Side-chain edits in a minibinder against a phage protein

The target is a phage protein from Pseudomonadota, possibly one domain of a longer chain. Its binding site spans loops, helices and strands, with many acidic side chains and several aromatic ones.

Target sequence: MSEEIKLIQPAPVLRDETGSFQHPDMPDFDEGDGDKVKAWVAEQGLKVTQARLEYADESVADRYFESGDPDFSYWEPDRPEGEGWFCLAIHDTDDGPVCWWARREVTP

Starting minibinder, 69 residues: RRFRPDNPARRARYRRARGFIRRSIRFFRANGRDDLADRLEREKRARTGQEFSDAFLDEVLARVEAVAQ

This is the structural model for those sequences.
């Protein structure tokens, strides 16, 4: 068999002018690819959680949802508690922007 | 690409509808109706990842109008 899977590593979070970011080694997933995302996350050995702008500080969420402007560059997603979290993506969705945080699962 | 909406009009509509729900929650709290605000917050969270139906939005509007009277 071939091969071993290349393990994704933390990368600098370089957000575009709207505030979007995608880790360069994260596959491009389409809307509705939830099962493919889960499979990739498992294959990588990652724990993934999302921060949602909708549930961020009220002033940030109110600004985004009331402005009519899709720009969310002013949002600083909260990092989850614990060590080792790195960002996979920050992107808009029909529920507003989300940030994907990932951490290597540790085998006991 | 995932960072571009498939349907910009749909995304803008979803954003507006969520803005209306957020303003309605704020209105209920400002009028001493934390019961209605808390209920609406739970209804919003239960619909994460879903379009708000016209029926749901009409119901919320009716609640807002009832409190405003």
């Amino acid at each position: 068999m071939s091969e071993e899977i290349k393990l994704i590593q933390p990368a600098p979070v370089l957000r575009d002018e709207t505030g979007s970011f995608q880790h360069p080694d994260m596959p491009d997933f389409d809307e509705g690819d939830g099962d493919k995302v889960k499979a990739w996350v498992a294959e990588q050995g990652l724990k993934v959680t999302q921060a949602r702008l909708e549930y961020a500080d009220e002033s940030v969420a109110d600004r985004y949802f009331e402005s009519g402007d899709p720009d969310f560059s002013y949002w600083e997603p909260d990092r989850p508690e614990g060590e080792g979290w790195f960002c996979l993506a920050i992107h808009d969705t029909d529920d507003g922007p989300v940030c994907w945080w990932a951490r290597r699962e540790v085998t006991p | 690409r995932r960072f571009r909406p498939d349907n910009p009009a749909r995304r803008a509509r979803y954003r507006r509808a969520r803005g209306f729900i957020r303003r309605s929650i704020r209105f209920f709290r400002a009028n001493g109706r934390d019961d209605l605000a808390d209920r609406l917050e739970r209804e919003k969270r239960a619909r994460t990842g879903q379009e708000f139906s016209d029926a749901f939005l009409d119901e919320v509007l009716a609640r807002v109008e009832a409190v405003a009277q």

All structures and binding outcomes described here were computed, not measured. Each variant was compared with the working design, the best one up to that point, and its edits were carried forward only if it ranked better.

1. Y14R left the ranking essentially unchanged. In the binder's first helix, Tyr14 had rested against target Asp94. Arginine kept that contact and added salt bridges to target Asp94 and Asp95, but binder Arg10 lost its bridge to target Glu31, so gains and losses may have cancelled.

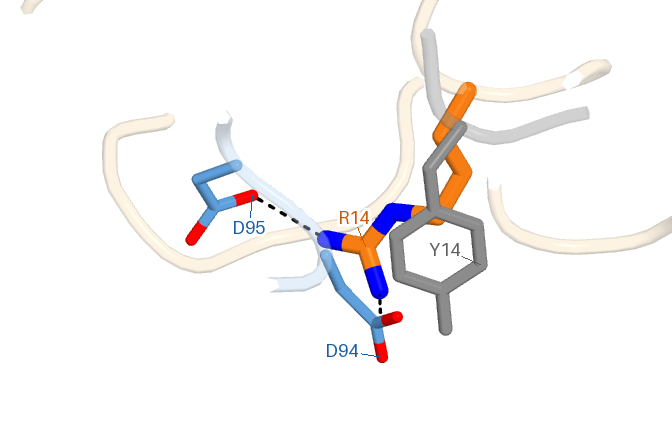
Y14R is shown with the old side chain in gray, the new one in orange, and target Asp94 and Asp95 in blue. Each close-up shows one of several predicted models, with close polar atoms joined by dashes; the text counts only contacts that most of the models share.

2. R11E+R23M+R26E ranked far worse. These first-helix arginines had all met acidic target residues: Arg11 paired with Asp94, Arg23 lay against Glu66, and Arg26 bridged Asp62 and Glu66. The variant could not be placed reliably. Charge repulsion is a plausible cause, though no single edit can be blamed.

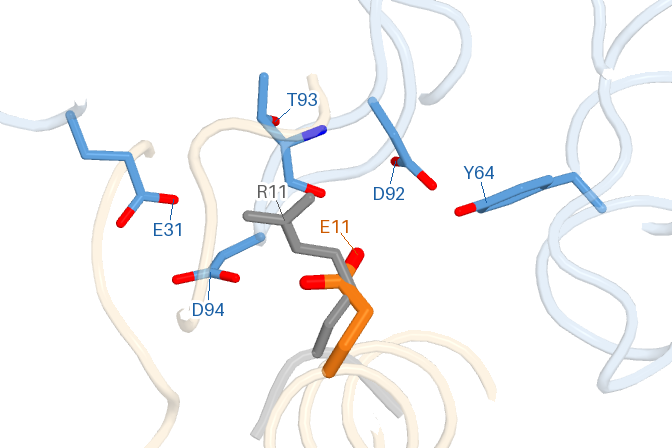
R11E is overlaid on the working design's pose near target Glu31, Asp92 and Asp94.

3. With R22P, the modelled interface deteriorated. Binder Arg22 had bridged to target Asp62, hydrogen-bonded to the Glu54 backbone and leaned on Ala61 and Phe65. No dependable pose emerged. Proline offers neither charge nor reach, and probably also disturbed the first helix.

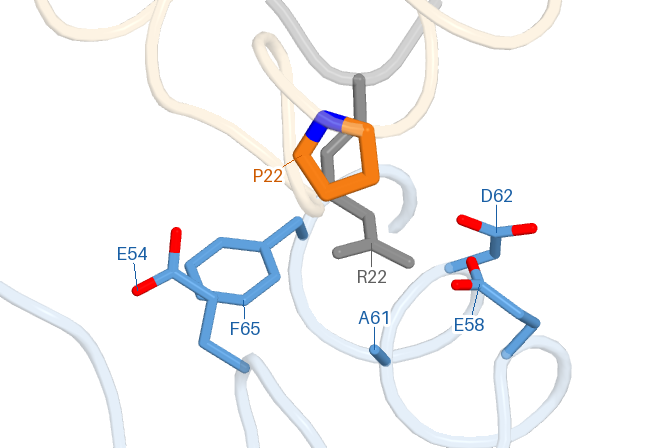
R22P is superimposed on the earlier pose beside target Glu54, Ala61, Asp62 and Phe65.

4. R2W+R11D+T48M ranked worse, and its position on the target was uncertain. In the binder's loops, Arg2 had only grazed the target and Thr48 had hydrogen-bonded to target Tyr55. Placing an acid where binder Arg11 had paired with target Asp94 is a likely culprit, but the edits were not separated.

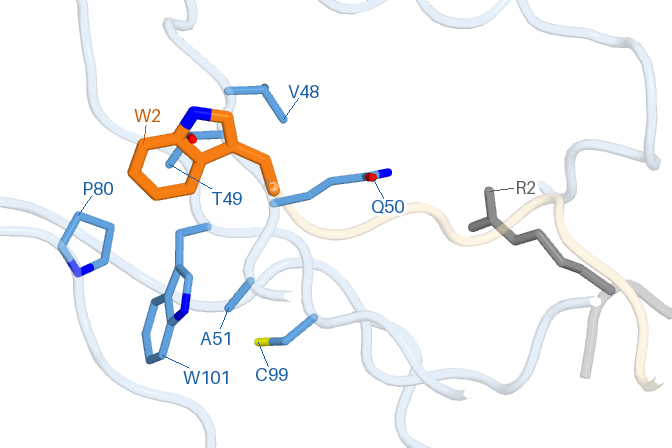
R2W is laid onto the earlier pose, with target Gln50, Cys99 and Trp101 among the residues drawn.

5. R1L+Y14Q improved the modelled interface and gave a new working design. At the binder's N-terminus, Arg1 had lacked a steady partner, whereas leucine settled against target Trp100, a suitable surface for a nonpolar side chain. Binder Gln14 only brushed target Asp94, where tyrosine had packed. Either edit, or both, could account for the gain.

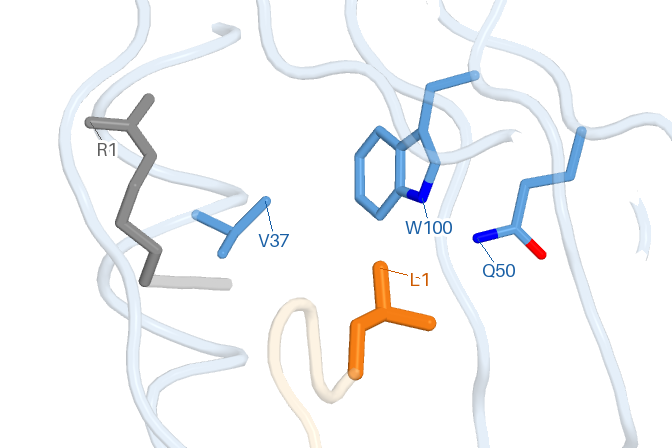
R1L appears near target Val37, Gln50 and Trp100, with the old binder laid onto the new pose.

6. R11D alone ranked far worse. Binder Arg11 had lain along target Asp92 and Thr93, hydrogen-bonding to the Asp92 backbone and pairing with Asp94. Aspartate held none of these contacts, presumably because it is too short and is repelled by this acidic stretch.

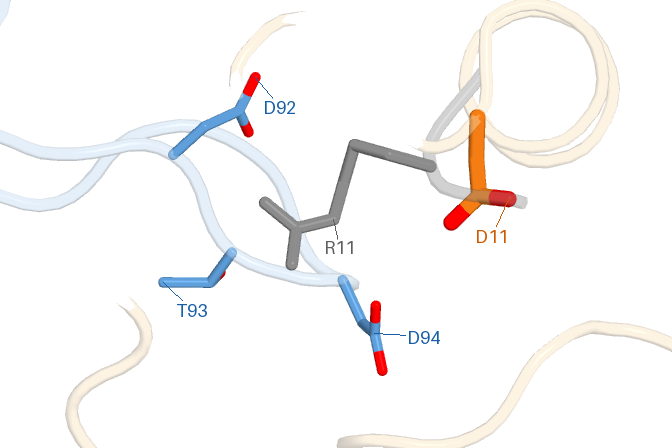
R11D is shown beside target Asp92, Thr93 and Asp94.

7. L1S ranked better and was carried forward. The binder's first residue gave up its contact with target Trp100, hydrogen-bonding instead to target Asp28 and, through its own backbone, to Asp30. A small polar residue engaging this loop apparently served better than the hydrophobic contact.

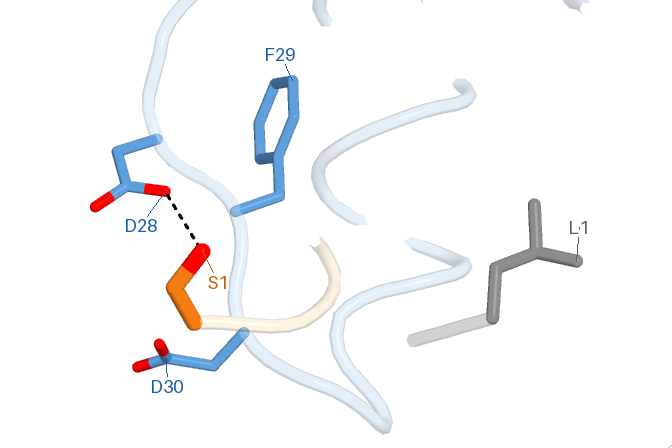
L1S is shown near target Asp28, Phe29 and Asp30, with the old binder superimposed on the new pose.

8. The modelled interface deteriorated with F3D. From the binder's N-terminal loop, Phe3 had nestled among target Gln22, Met26, Ala89 and His91. Aspartate found no lasting contact, and the backbone of binder Arg2 lost its hydrogen bond to target His91. This patch seems to prefer a large nonpolar group to a small charged one.

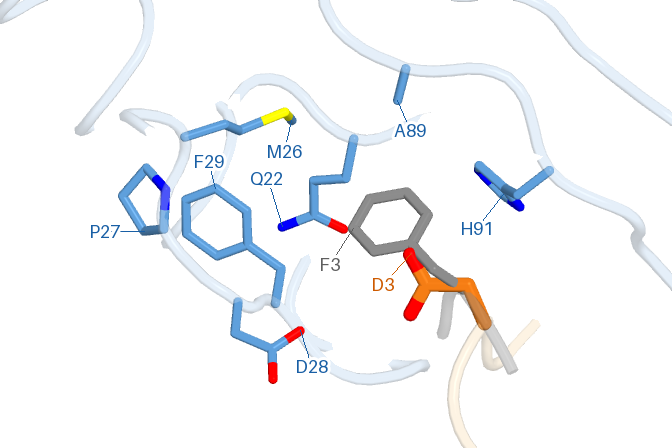
F3D is drawn with target Gln22, Met26, Ala89 and His91.

9. R15Q+T48I ranked worse. In the first helix, Arg15 had rested on target Tyr64 and Pro70. Glutamine hydrogen-bonded to the target backbone at Tyr64 and Asp69, but the pose shifted and binder Arg10 lost its bridge to target Asp94. Binder position 48 was marginal before and after, which suggests, without proving, that R15Q mattered more.

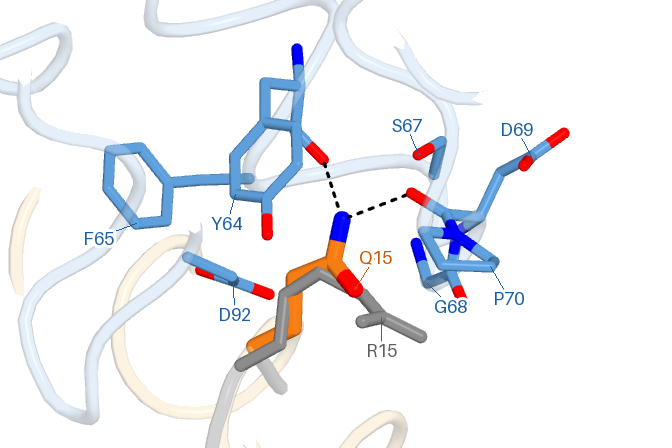
R15Q is shown near target Tyr64, Phe65, Asp69 and Pro70.

10. R23A made the modelled interface deteriorate. Binder Arg23 had packed and paired with target Glu66, which alanine no longer reached. Binder Arg26 picked up a bridge to that glutamate, apparently without making up the loss.

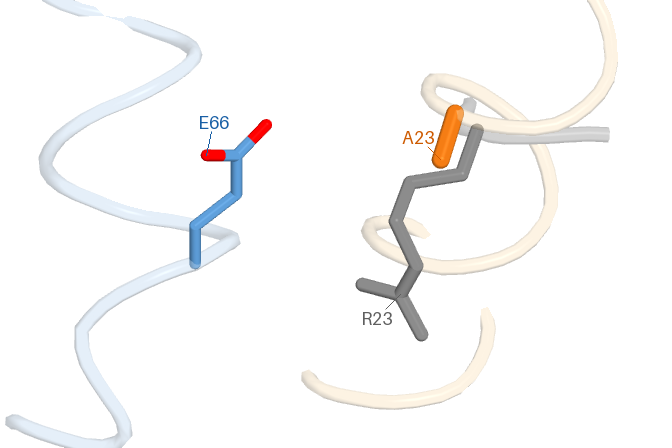
R23A is shown opposite target Glu66.

11. D6R ranked worse. Asp6, in the binder's N-terminal loop, had no stable partner, and arginine gained a salt bridge to target Asp30. Meanwhile, binder Arg2 lost its backbone hydrogen bond to target His91, and binder Gln14 its packing against target Asp94. The new charge pair may have cost more nearby than it supplied.

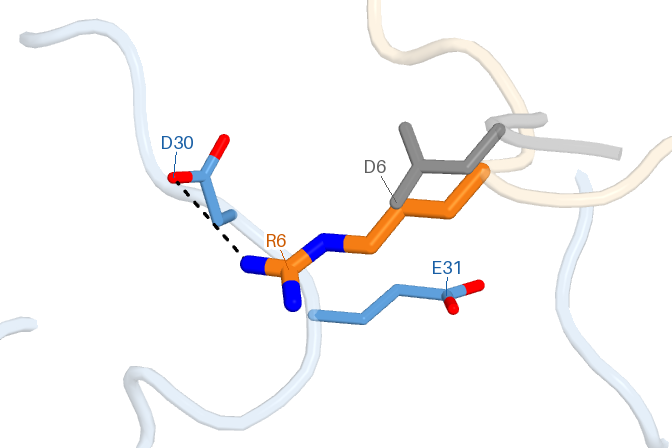
D6R appears beside target Asp30 and Glu31.

12. With R2M+T48I+E51L, the modelled interface improved, and all three loop edits entered the working design. Binder Met2 kept the backbone hydrogen bonds to target Phe29 and His91 while fitting against Phe29, Glu31 and Trp100. Binder Ile48 lay against target Arg52, which threonine had hardly reached. Binder Leu51 touched target Asp94, where glutamate had put like charges close together. Closer packing and relief of repulsion could both have helped, but their shares are unknown.

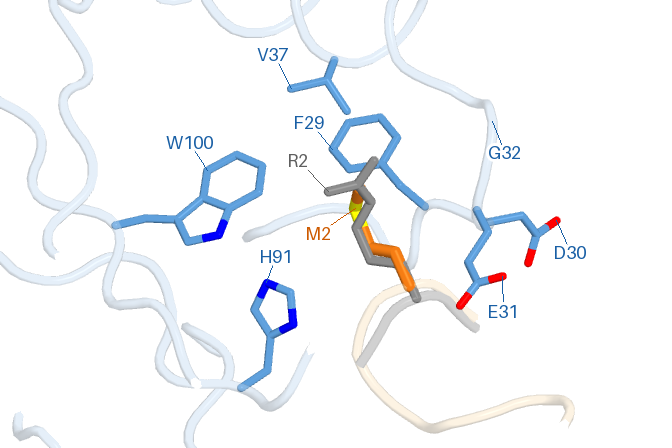
R2M is shown among target Phe29, Glu31, His91 and Trp100.

13. R11N+Q14K ranked far worse. Binder Arg11 had bridged target Glu31 and Asp94, whereas asparagine made no persistent contact. Binder Lys14 added a bridge to target Asp94 without rescuing the variant. Together with R11D, this suggests that a nearby positive charge is no substitute for Arg11.

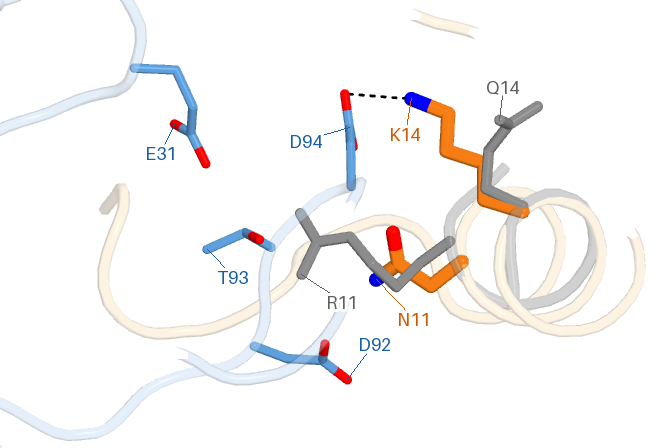
R11N+Q14K is drawn with target Glu31, Asp92, Thr93 and Asp94.

14. The modelled interface deteriorated sharply with R15L+R47P. Binder Leu15 still met target Tyr64 and Phe65, but no longer Pro70. Arg47, in the binder's second helix, had only skimmed target Asp95, and proline made no steady contact. The backbone of nearby binder Gly49 also lost its hydrogen bond to that aspartate. Proline may have distorted the end of the helix, although its effect cannot be separated from leucine's.

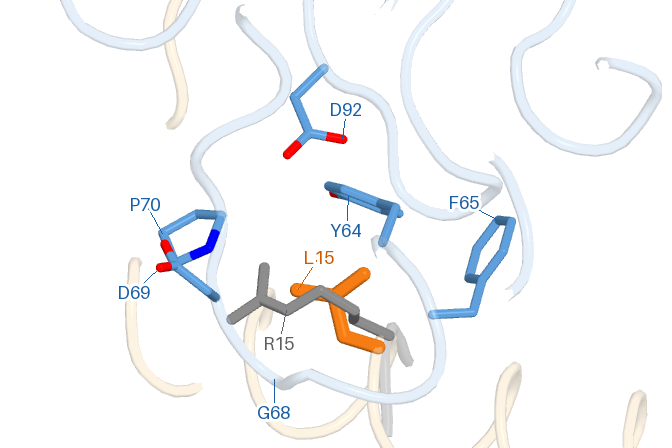
R15L is shown next to target Tyr64, Phe65 and Pro70.

15. Q14F+R15M+R18M ranked far worse. All three new first-helix side chains found packing partners, Phe14 on target Phe65 and Asp95, Met15 on Tyr64 and Gly68, and Met18 on Glu54 and Phe65. However, the salt bridges from binder Arg18 to target Glu54 and Asp95 vanished, as did those from binder Arg10 and Arg11 to target Glu31. Nonpolar contact seemingly could not replace charge pairing here.

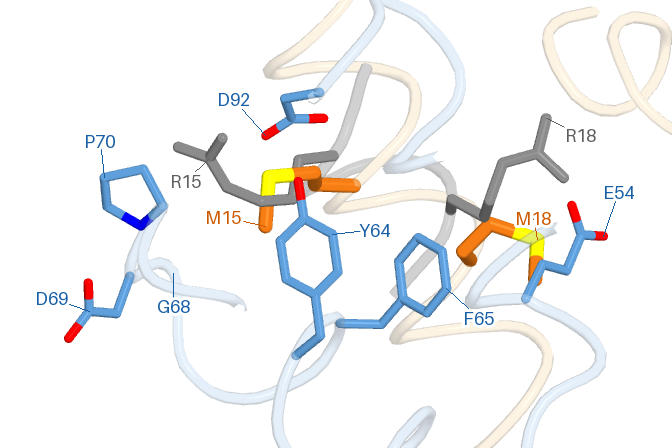
R15M+R18M is shown near target Glu54, Tyr64, Phe65 and Gly68.

16. F3Q+R15W+R26N brought a large deterioration in the modelled interface. Binder Gln3 left the phenylalanine's patch for target Glu31, and binder Asn26 lost the bridges to target Asp62 and Glu66. Binder Trp15 spread over target Tyr64, Phe65 and the adjoining loop, but any benefit was probably outweighed by those losses.

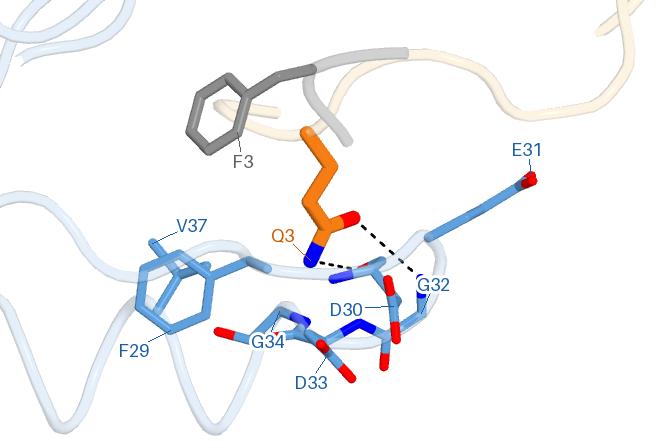
F3Q appears near target Phe29, Asp30 and Glu31, with the old binder laid onto the new pose.

17. K44R ranked far worse. In the binder's second helix, lysine and arginine both packed and paired with target Glu54, so the direct contacts do not explain the drop. Binder Arg18 lost its packing against that glutamate and Arg22 its salt bridge, hinting that the bulkier group disturbed residues sharing the same partner.

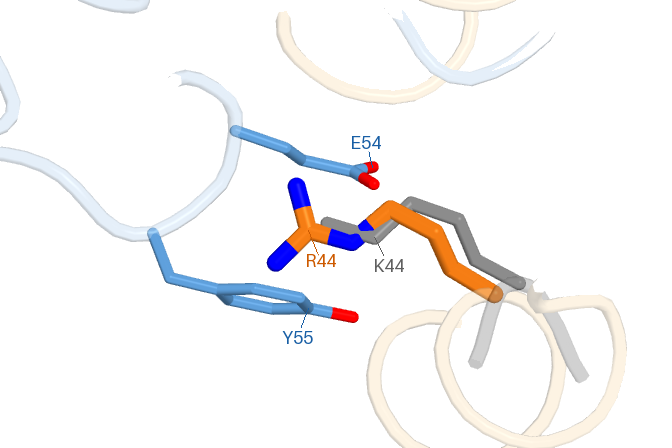
K44R is shown beside target Glu54 and Tyr55.

The best design overall was variant 12, which ranked far better than the start and had a confidently predicted interface. It differed from the starting sequence by R1S+R2M+Y14Q+T48I+E51L.

Final sequence: SMFRPDNPARRARQRRARGFIRRSIRFFRANGRDDLADRLEREKRARIGQLFSDAFLDEVLARVEAVAQ

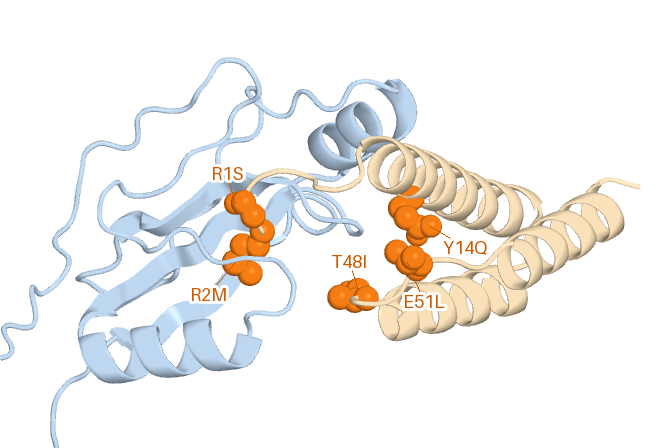
The final complex is shown with the target in pale blue, the binder in pale orange, and side chains that differ from the start as orange spheres.

Against this target, the predictions favored a binder whose first helix presents arginines to the acidic surface. Binder Arg10 and Arg11 paired with target Glu31 and Asp94, while binder Arg18, Arg22 and Arg26 between them reached target Glu54, Asp62, Glu66 and Asp95. Single edits supported keeping binder Arg11, Arg22 and Arg23, along with lysine rather than arginine at position 44. Every variant lacking binder Arg15, which lay on target Tyr64, Phe65 and Pro70, also ranked lower, though each carried other edits.

In the binder's loops, the predictions favored a small hydrogen-bonding residue at position 1 and an aromatic ring at position 3. Nonpolar side chains at positions 2, 48 and 51 were favored as a set. The changes to avoid were acids at binder positions 3 and 11, proline in the helices, and trading salt-bridging arginines for neutral residues. An extra salt bridge brought no predicted advantage when neighbouring contacts were lost along with it.